# Nanobody substitutions against a HigA family antidote protein

The target is an addiction module antidote protein of the HigA family.

Target sequence: MRDRMPPVHPGEILKEEFLKPLGISQTRLSLDTGMPQSRIQEIIAGKRGISADTAVRLATYFGNSAEFWLNCQTTHELEMMDFSGKRSAIITRVLPHALPTVSA

Starting nanobody, numbered sequentially rather than by an antibody scheme: QVQLQESGGGLVQPGGSLRLSCAASGFTSNLNFENWVRQAPEKGLEWVSAIRGREGTTYYKDSVKGRFTVSRDNAKNTLYLQMNSLKPEDAAQYYCAKYALDENGLRDYRGQGTQVTVSS

Predicted complex (target, then binder):
């Protein structure tokens, strides 16, 4: 069971690589980005993902790209599927649409 | 600028011990998320163990639990893997890996590796 590492949530990245180094509180982030404080708290706690709306707001505020935040979210989602075993379950149930090309 | 340097590999008999080291430099990330992974000939990369956070919470693949111990010396920026009771199936190139951020998100950095050989 414990043979896989828990994935890194984008909220941990926000807290550890942005808020802490810049000295920005959750309250300040909420005020400056217009996001509810509860949304920010849940993201940092790992209970809520990064939506496109959140990604644009964070990117505008920190001066990076919405793609940075969405890529962190996508990586986390895919790693969580491996970590939970859900990817394996889906692969068993979903048949590929196209047959392999006959080898030349 | 970012560098990971593994060392401590070698040839041991089954049941023997080795201590691997990984010196890290150039990282500016606050994430304390280091891993050991390995690759045996003709096999894919396999996760072995991790240490996370300043508290140093450790994680192990089931097949090495109780035999391997991961640790970190923050003063030296060095990650260790103490390997005891080595088996032939542990033979592999061992890499340390560390997550860091770039402009596109979270990126996994890996050193050059160090070879562990277990001969009967």
């Amino acid at each position: 069971m414990r043979d896989r590492m828990p994935p890194v949530h984008p909220g941990e990245i926000l807290k550890e690589e942005f808020l802490k180094p810049l000295g920005i509180s959750q309250t300040r982030l909420s005020l400056d980005t217009g996001m509810p404080q509860s949304r920010i708290q849940e993201i940092i706690a790992g209970k809520r993902g990064i939506s496109a709306d959140t990604a644009v707001r964070l990117a505008t505020y920190f001066g990076n790209s919405a793609e940075f935040w969405l890529n962190c979210q996508t990586t986390h989602e895919l790693e969580m599927m491996d970590f939970s075993g859900k990817r394996s379950a889906i692969i068993t149930r979903v048949l590929p649409h196209a047959l392999p090309t006959v080898s030349a | 600028q970012v560098q990971l340097q593994e060392s401590g590999g070698g040839l041991v008999q089954p049941g023997g011990s080795l201590r691997l080291s990984c010196a890290a430099s150039g990282f500016t990330s606050n994430l304390n998320f280091e891993n050991w992974v390995r690759q045996a000939p003709e096999k894919g990369l396999e996760w072995v163990s991790a240490i996370r956070g300043r508290e140093g919470t450790t994680y192990y693949k089931d097949s090495v639990k109780g035999r391997f111990t991961v640790s970190r010396d923050n003063a030296k920026n060095t990650l260790y893997l103490q390997m005891n009771s080595l088996k032939p199936e542990d033979a592999a190139q061992y890499y340390c890996a560390k997550y860091a951020l770039d402009e596109n998100g979270l990126r996994d950095y890996r050193g050059q590796g160090t070879q562990v050989t277990v001969s009967s």

All structures and outcomes are computed, not measured, with each effect judged by comparing predicted interfaces.

## R to N at position 52

The binder's R52, in CDR2, lies against target M5, hydrogen-bonds to the backbone of target P6 and forms a salt bridge with target E12. Would asparagine tighten or loosen the predicted grip?

Loosen it greatly, so the starting design stays. The candidate has no reliable placement, probably because short, neutral asparagine lacks arginine's reach and charge.

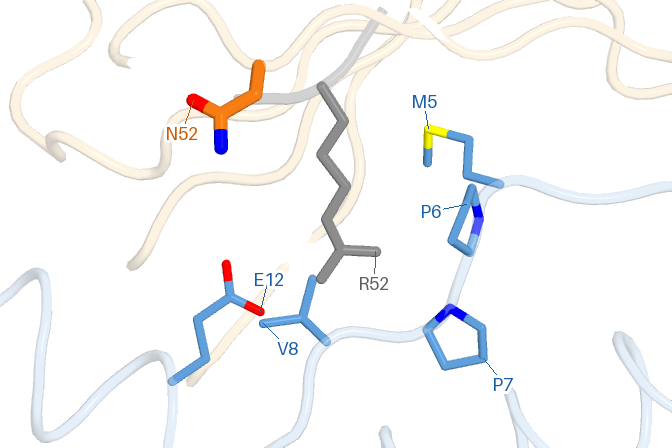
R to N at position 52, old side chain gray and new orange, with target M5, P6 and E12 in blue. In every panel, a dashed line is a polar contact in that particular model; some don't hold up in repeat predictions, and the text doesn't count them.

## Y to F at position 59

In CDR2, the binder's Y59 rests on target M5. Does phenylalanine hurt predicted binding?

No, it is essentially neutral and is not carried forward. F59 makes no consistent target contact, which suggests that this tyrosine contributes little here.

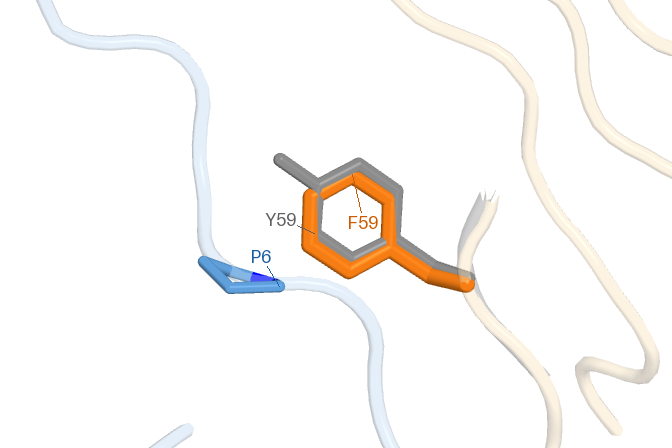
Y to F at position 59 near target P6, with the old binder overlaid on the new pose.

## R to W at position 52 and Y to Q at position 59

Both binder residues touch target M5, and R52 also bonds to target P6 and E12. How does this candidate fare?

Predicted binding is severely impaired, and the pair is dropped. No dependable complex emerges. Losing arginine may be enough to explain this, though glutamine could contribute.

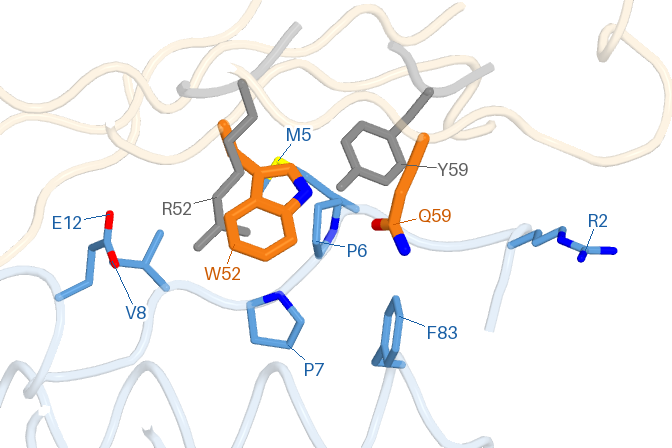
R to W at position 52 and Y to Q at position 59, with target M5, P6 and E12.

## N to H at position 30 and N to M at position 35

In CDR1, N30 hydrogen-bonds through its backbone to target E17, while N35 grazes target M5. Would these substitutions tighten or loosen the modelled grip?

Neither, likely, so the start remains the best design so far. H30 keeps the backbone bond, which needs no particular side chain, and M35 settles against target M5 without evident benefit.

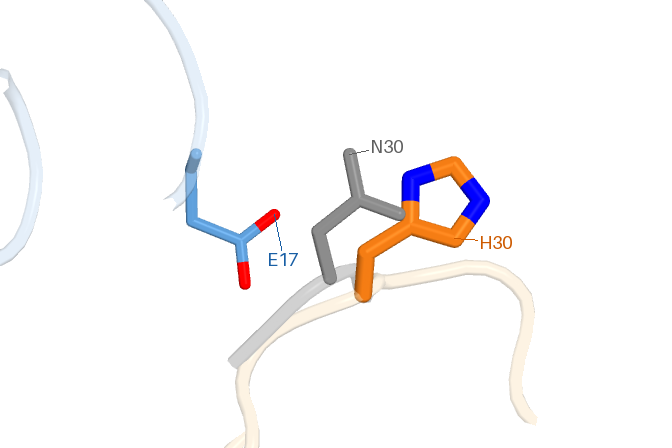
N to H at position 30 beside target E17, with the old binder overlaid on the new pose.

## S to Y at position 29 and A to V at position 50

S29 in CDR1 hydrogen-bonds to target E17, and A50 in CDR2 touches target M5. Before this pair goes on an order sheet, is it expected to hurt binding?

Yes, predicted binding suffers badly, and neither is kept. The binder cannot be placed with confidence. Either larger side chain might crowd the interface.

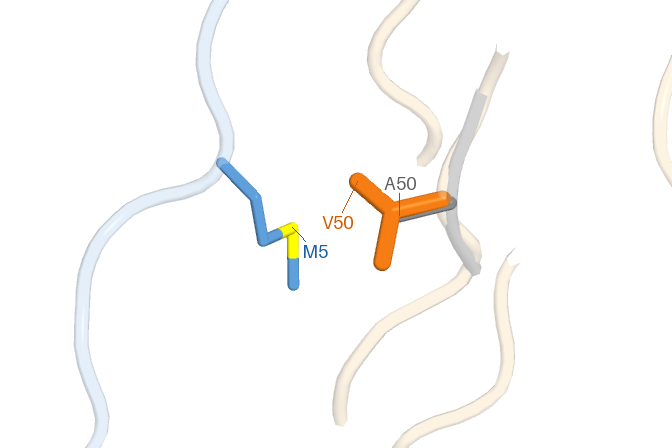
A to V at position 50 beside target M5, with the candidate overlaid on the earlier pose.

## S to H at position 29 and N to R at position 30

Both CDR1 residues hydrogen-bond to target E17, N30 through its backbone. What is the binding outcome?

Predicted binding improves, making this the best design so far. H29 has no stable contact, R30 only brushes target E17, and binder L31 lets go of that glutamate. Instead, binder N32 and F33 engage it, and binder R54 bonds to the backbone of target E16. The gain may come from rearranged loops, and neither substitution can be credited alone.

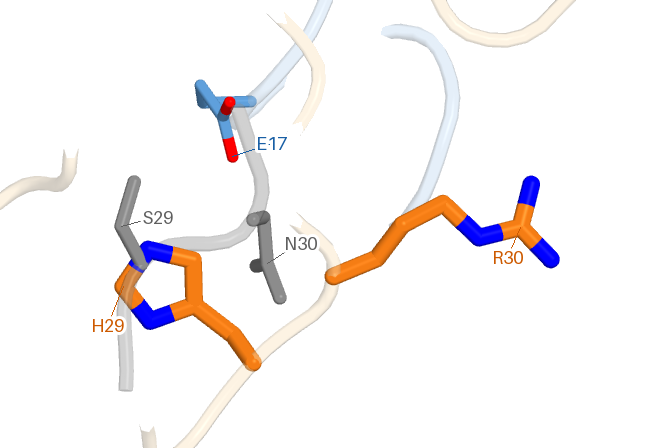
S to H at position 29 and N to R at position 30 near target E17, with the old binder overlaid on the new pose.

## D to Y at position 102

D102 in CDR3 makes only glancing contact with target F68. Would tyrosine tighten or loosen the predicted grip?

Loosen it greatly, so aspartate stays. Y102 hardly reaches target F68 either, and a backbone bond between framework D62 and target R2 disappears. The local contacts do not explain so large a loss.

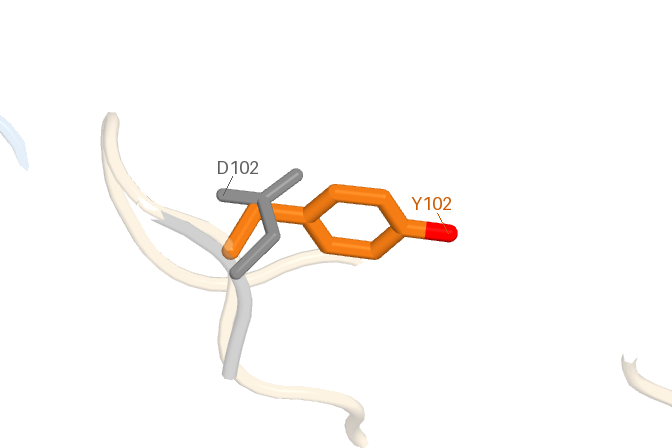
D to Y at position 102, with no target residue close enough to draw.

## R to I at position 52 and G to Y at position 105

Binder R52 now touches target M5 and V8, bonds to the backbone of target P6 and P7, and pairs with target E12. G105 in CDR3 skims target F68 and C72. Do these substitutions hurt?

Yes, predicted binding suffers heavily, and both are discarded. No convincing pose forms. Isoleucine cannot make arginine's polar bonds, and tyrosine may not fit where glycine sits.

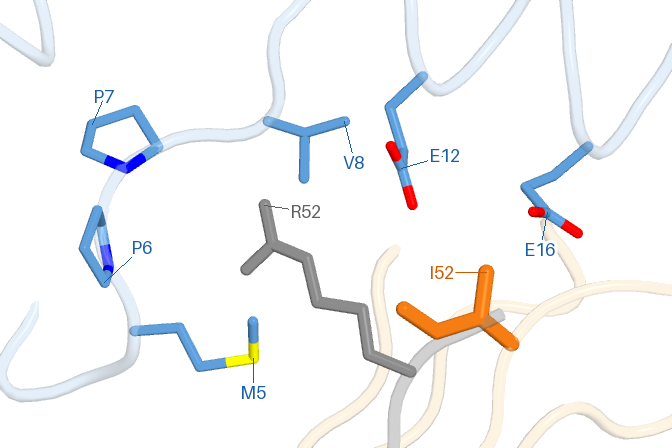
R to I at position 52, with target M5, P6, P7, V8 and E12.

## R to K at position 52 and E to Q at position 55

Binder R52 links the target's backbone and E12. Its CDR2 neighbour E55 forms a salt bridge with target K20 but sits near the like-charged target E16. How would you characterise the outcome?

Predicted binding is strongly impaired, and the pair is not kept. K52 retains target M5 and the E12 salt bridge but loses the backbone bonds, while Q55 has no lasting contact. Positive charge alone may not replace arginine's branched hydrogen-bonding group, although the lost bridge to target K20 could also matter.

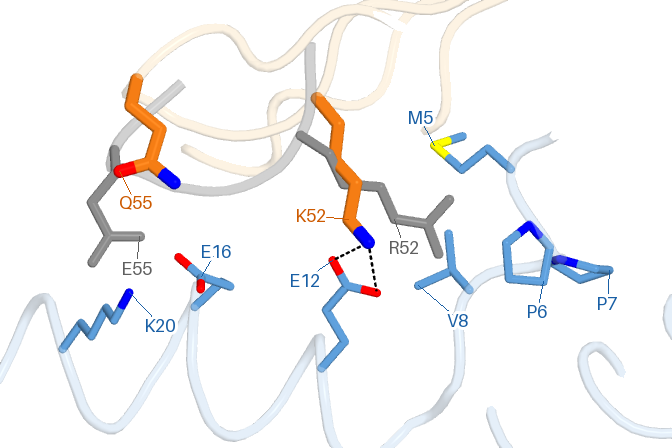
R to K at position 52 and E to Q at position 55, with target P6, P7, E12, E16 and K20.

## F to Y at position 33 and R to D at position 54

F33 in CDR1 lies against target V8, E12, E16 and E17. R54 in CDR2 hydrogen-bonds to target E16 and touches target K20 and P21. Would this pair tighten or loosen the computed grip?

Loosen it, so the best design so far stands. Y33 adds a hydrogen bond to target E17, but D54 trades arginine's contacts for a negative charge beside target E16. Repulsion is a plausible cause, though it is not isolated.

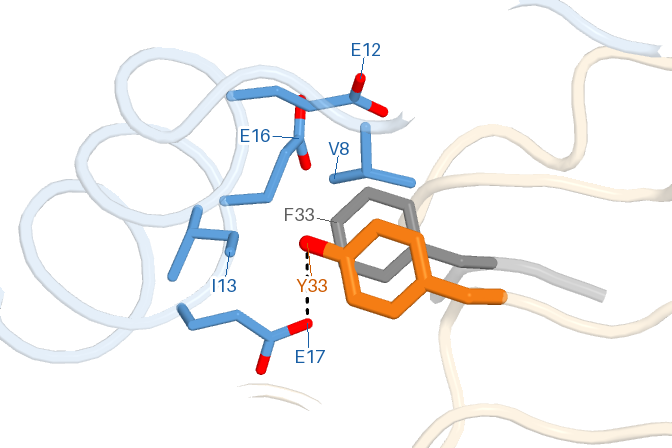
F to Y at position 33, with target V8, E12, E16 and E17.

## L to V at position 106

L106 in CDR3 nestles against target V8 and I13. Before valine goes on an order sheet, is it expected to hurt binding?

Yes, predicted binding suffers greatly, and leucine stays. V106 keeps target I13 but exchanges V8 for C72 and T75, while binder R52 and R54 lose bonds to the target backbone. Valine is probably too short to span this hydrophobic patch.

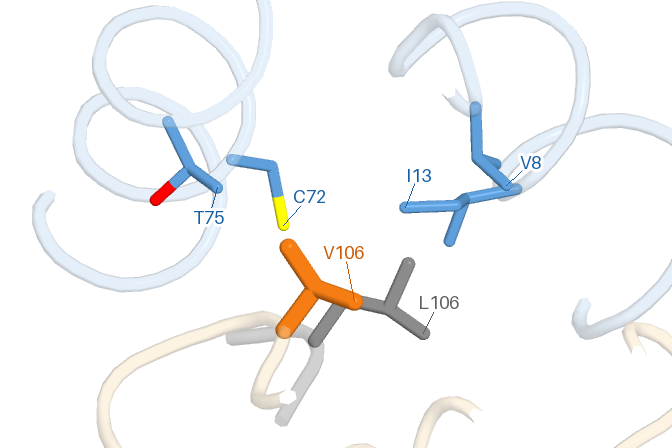
L to V at position 106, with target V8, I13, C72 and T75.

## F to T at position 33 and Y to A at position 59

Binder F33 covers target V8 and nearby glutamates, and binder Y59 meets target R2 and M5. What happens to binding?

It is predicted to be much weaker, so both aromatics stay. T33 scarcely reaches target V8, and A59 keeps only target M5. The smaller side chains likely leave too much surface uncovered.

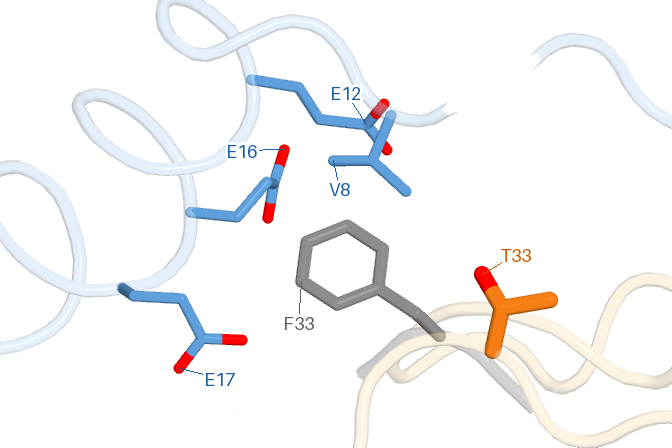
F to T at position 33, with target V8, E12, E16 and E17.

## H to S at position 29 and N to Y at position 32

In CDR1, H29 has no regular partner, while N32 hydrogen-bonds to target E17. Would these substitutions tighten or loosen the predicted grip?

Tighten it, and this becomes the best design so far. S29 stays unengaged, but Y32 spreads across target V8, E12, I13, E16 and E17 and hydrogen-bonds to E12. Binder R30 gains a salt bridge with target E17, and binder F33 shifts toward target M5. Tyrosine's ring and hydroxyl seem suited to this partly hydrophobic, partly acidic surface, though its effect is not tested alone.

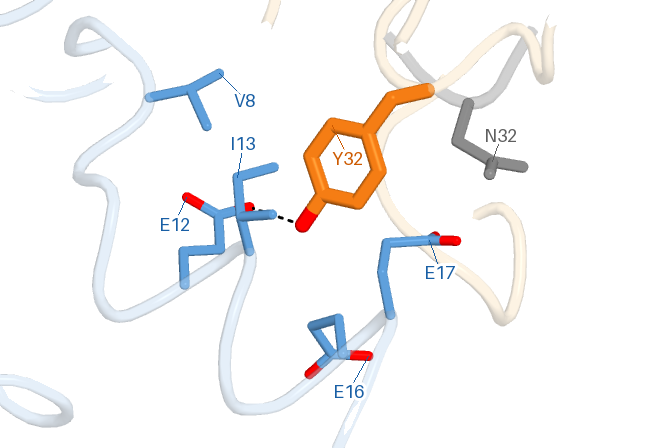
N to Y at position 32 among target V8, E12, I13, E16 and E17, with the old binder overlaid on the new pose.

## D to M at position 102

Binder D102 still only grazes target F68. Does methionine hurt predicted binding?

No, it actually helps, and this candidate becomes the best design so far. M102 touches target F68 just as lightly, so the contacts do not explain the gain. A flexible, nonpolar chain may suit the spot, but removing the charge cannot be the whole reason, since tyrosine does that too.

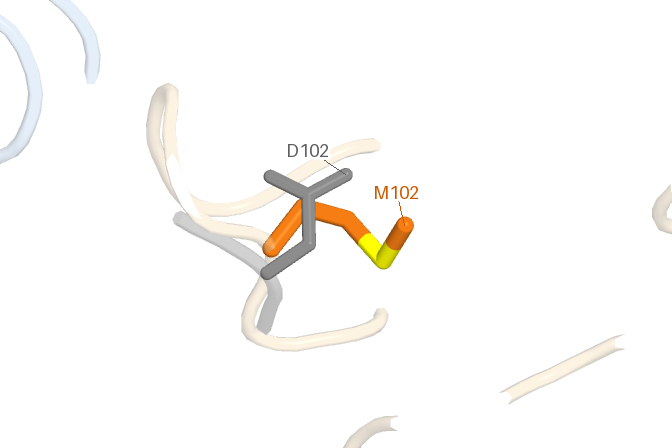
D to M at position 102, with no target residue near enough to show.

## R to N at position 52 and Y to P at position 59

Binder R52 holds target M5, P6, P7, V8 and E12, and binder Y59 leans on target R2 and M5. How does this candidate fare?

Predicted binding is severely impaired, and the pair is dropped. No trustworthy pose appears, as with asparagine alone. Proline may also distort the CDR2 backbone.

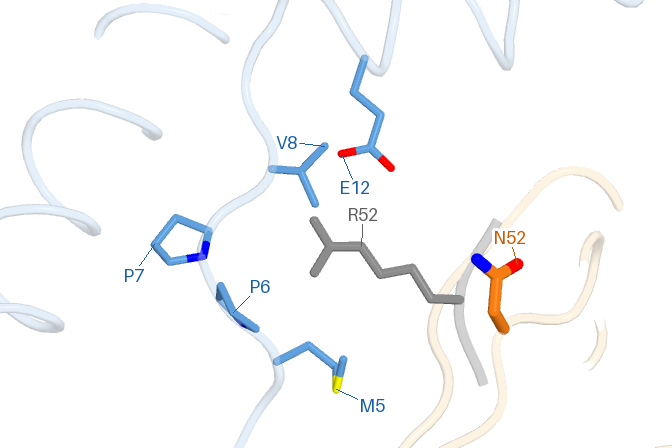
R to N at position 52, with target M5, P6, P7, V8 and E12.

## R to W at position 52 and L to Y at position 106

Binder R52 bonds to the target's backbone and E12, while binder L106 covers target V8 and I13. Would two aromatics tighten or loosen the modelled grip?

Loosen it sharply, and neither is kept. The binder's placement becomes uncertain. Tryptophan cannot form the salt bridge, and either ring may be too bulky.

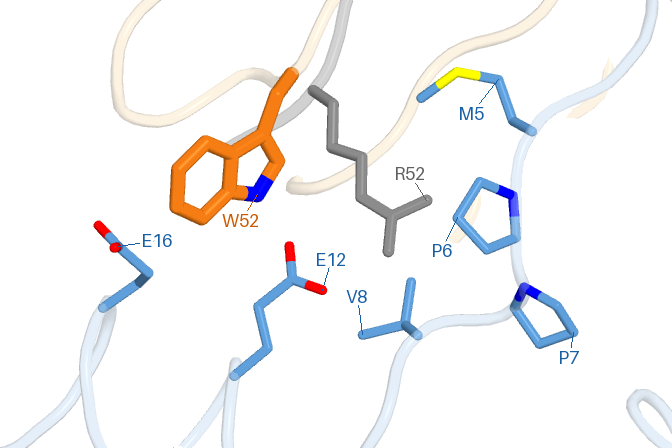
R to W at position 52 near target M5, V8 and E12, with the candidate overlaid on the earlier pose.

## F to P at position 33

Binder F33 now sits against target M5 and V8. Is proline expected to hurt binding?

Yes, predicted binding suffers, so phenylalanine stays. P33 keeps both contacts, but binder R30 loses its salt bridge, and binder Y32 switches its hydrogen bond from target E12 to E17. Proline's constrained backbone probably reshapes CDR1.

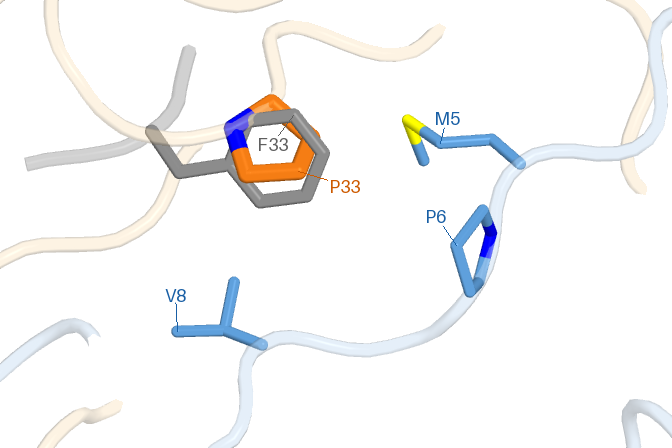
F to P at position 33, with target M5, P6 and V8.

## L to H at position 101

L101 in CDR3 presses against target I13, E17 and F68. How would you characterise the effect of histidine?

Predicted binding is greatly impaired, and leucine stays. H101 exchanges target E17 for C72, and binder Y32 loses target V8 and E12. A polar ring likely suits this largely hydrophobic site poorly and unsettles nearby packing.

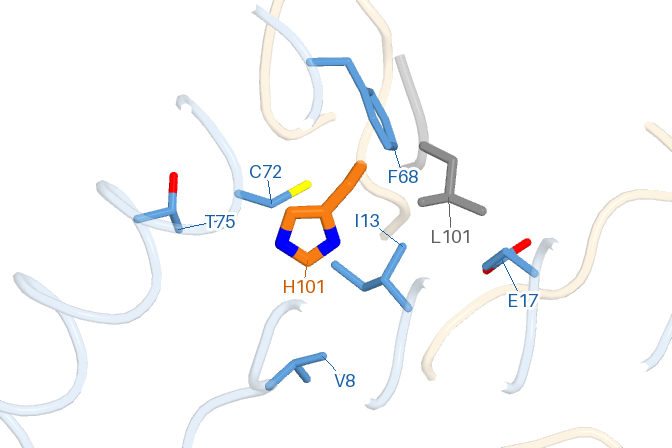
L to H at position 101, with target I13, E17, F68 and C72.

## E to K at position 103 and L to F at position 106

In CDR3, E103 lightly brushes target S65 and F68, and L106 rests on target V8 and I13. Would this pair tighten or loosen the predicted grip?

Loosen it greatly, so both are discarded. No reliable complex is modelled. Together with the valine result, this suggests that position 106 needs leucine's size, though the charge reversal may share responsibility.

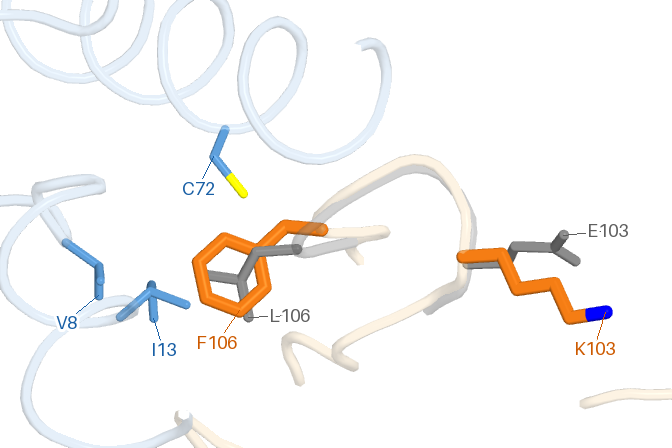
E to K at position 103 and L to F at position 106, with target V8, I13 and C72.

## The resulting design and what the target wants

The overall best carries N to R at position 30, N to Y at position 32 and D to M at position 102, with position 29 back at serine. Its interface is confidently modelled, and its predicted binding is far better than the start's.

Final sequence: QVQLQESGGGLVQPGGSLRLSCAASGFTSRLYFENWVRQAPEKGLEWVSAIRGREGTTYYKDSVKGRFTVSRDNAKNTLYLQMNSLKPEDAAQYYCAKYALMENGLRDYRGQGTQVTVSS

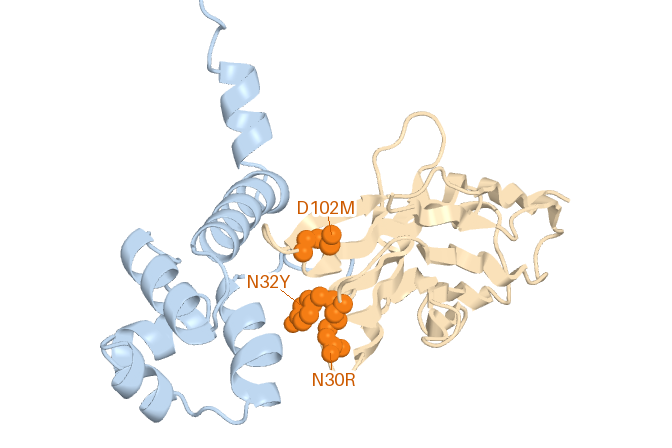
The whole final complex, target pale blue and binder pale orange, with side chains that differ from the start as orange spheres.

The predictions favor arginine at binder position 52, reaching both target E12 and the backbone of target P6 and P7. They favor leucines at 101 and 106 against the hydrophobic surface of target V8, I13 and F68. In CDR1, the preferred combination is arginine at 30 beside target E17, tyrosine at 32 across the acidic helix, and phenylalanine at 33 on target M5 and V8. Methionine is favored at 102, for unclear reasons. Binder W47 and D62 hold the target's N-terminus, and binder Y99 and N104 bond to target E79 and N71 respectively, but no substitution tests them.

The predictions argue against replacing binder R52, shortening position 106, or placing histidine at 101, tyrosine at 102 or proline at 33. Less certainly, because the evidence comes from paired substitutions, they disfavor aromatics at 106 and a negative charge at 54 beside target E16.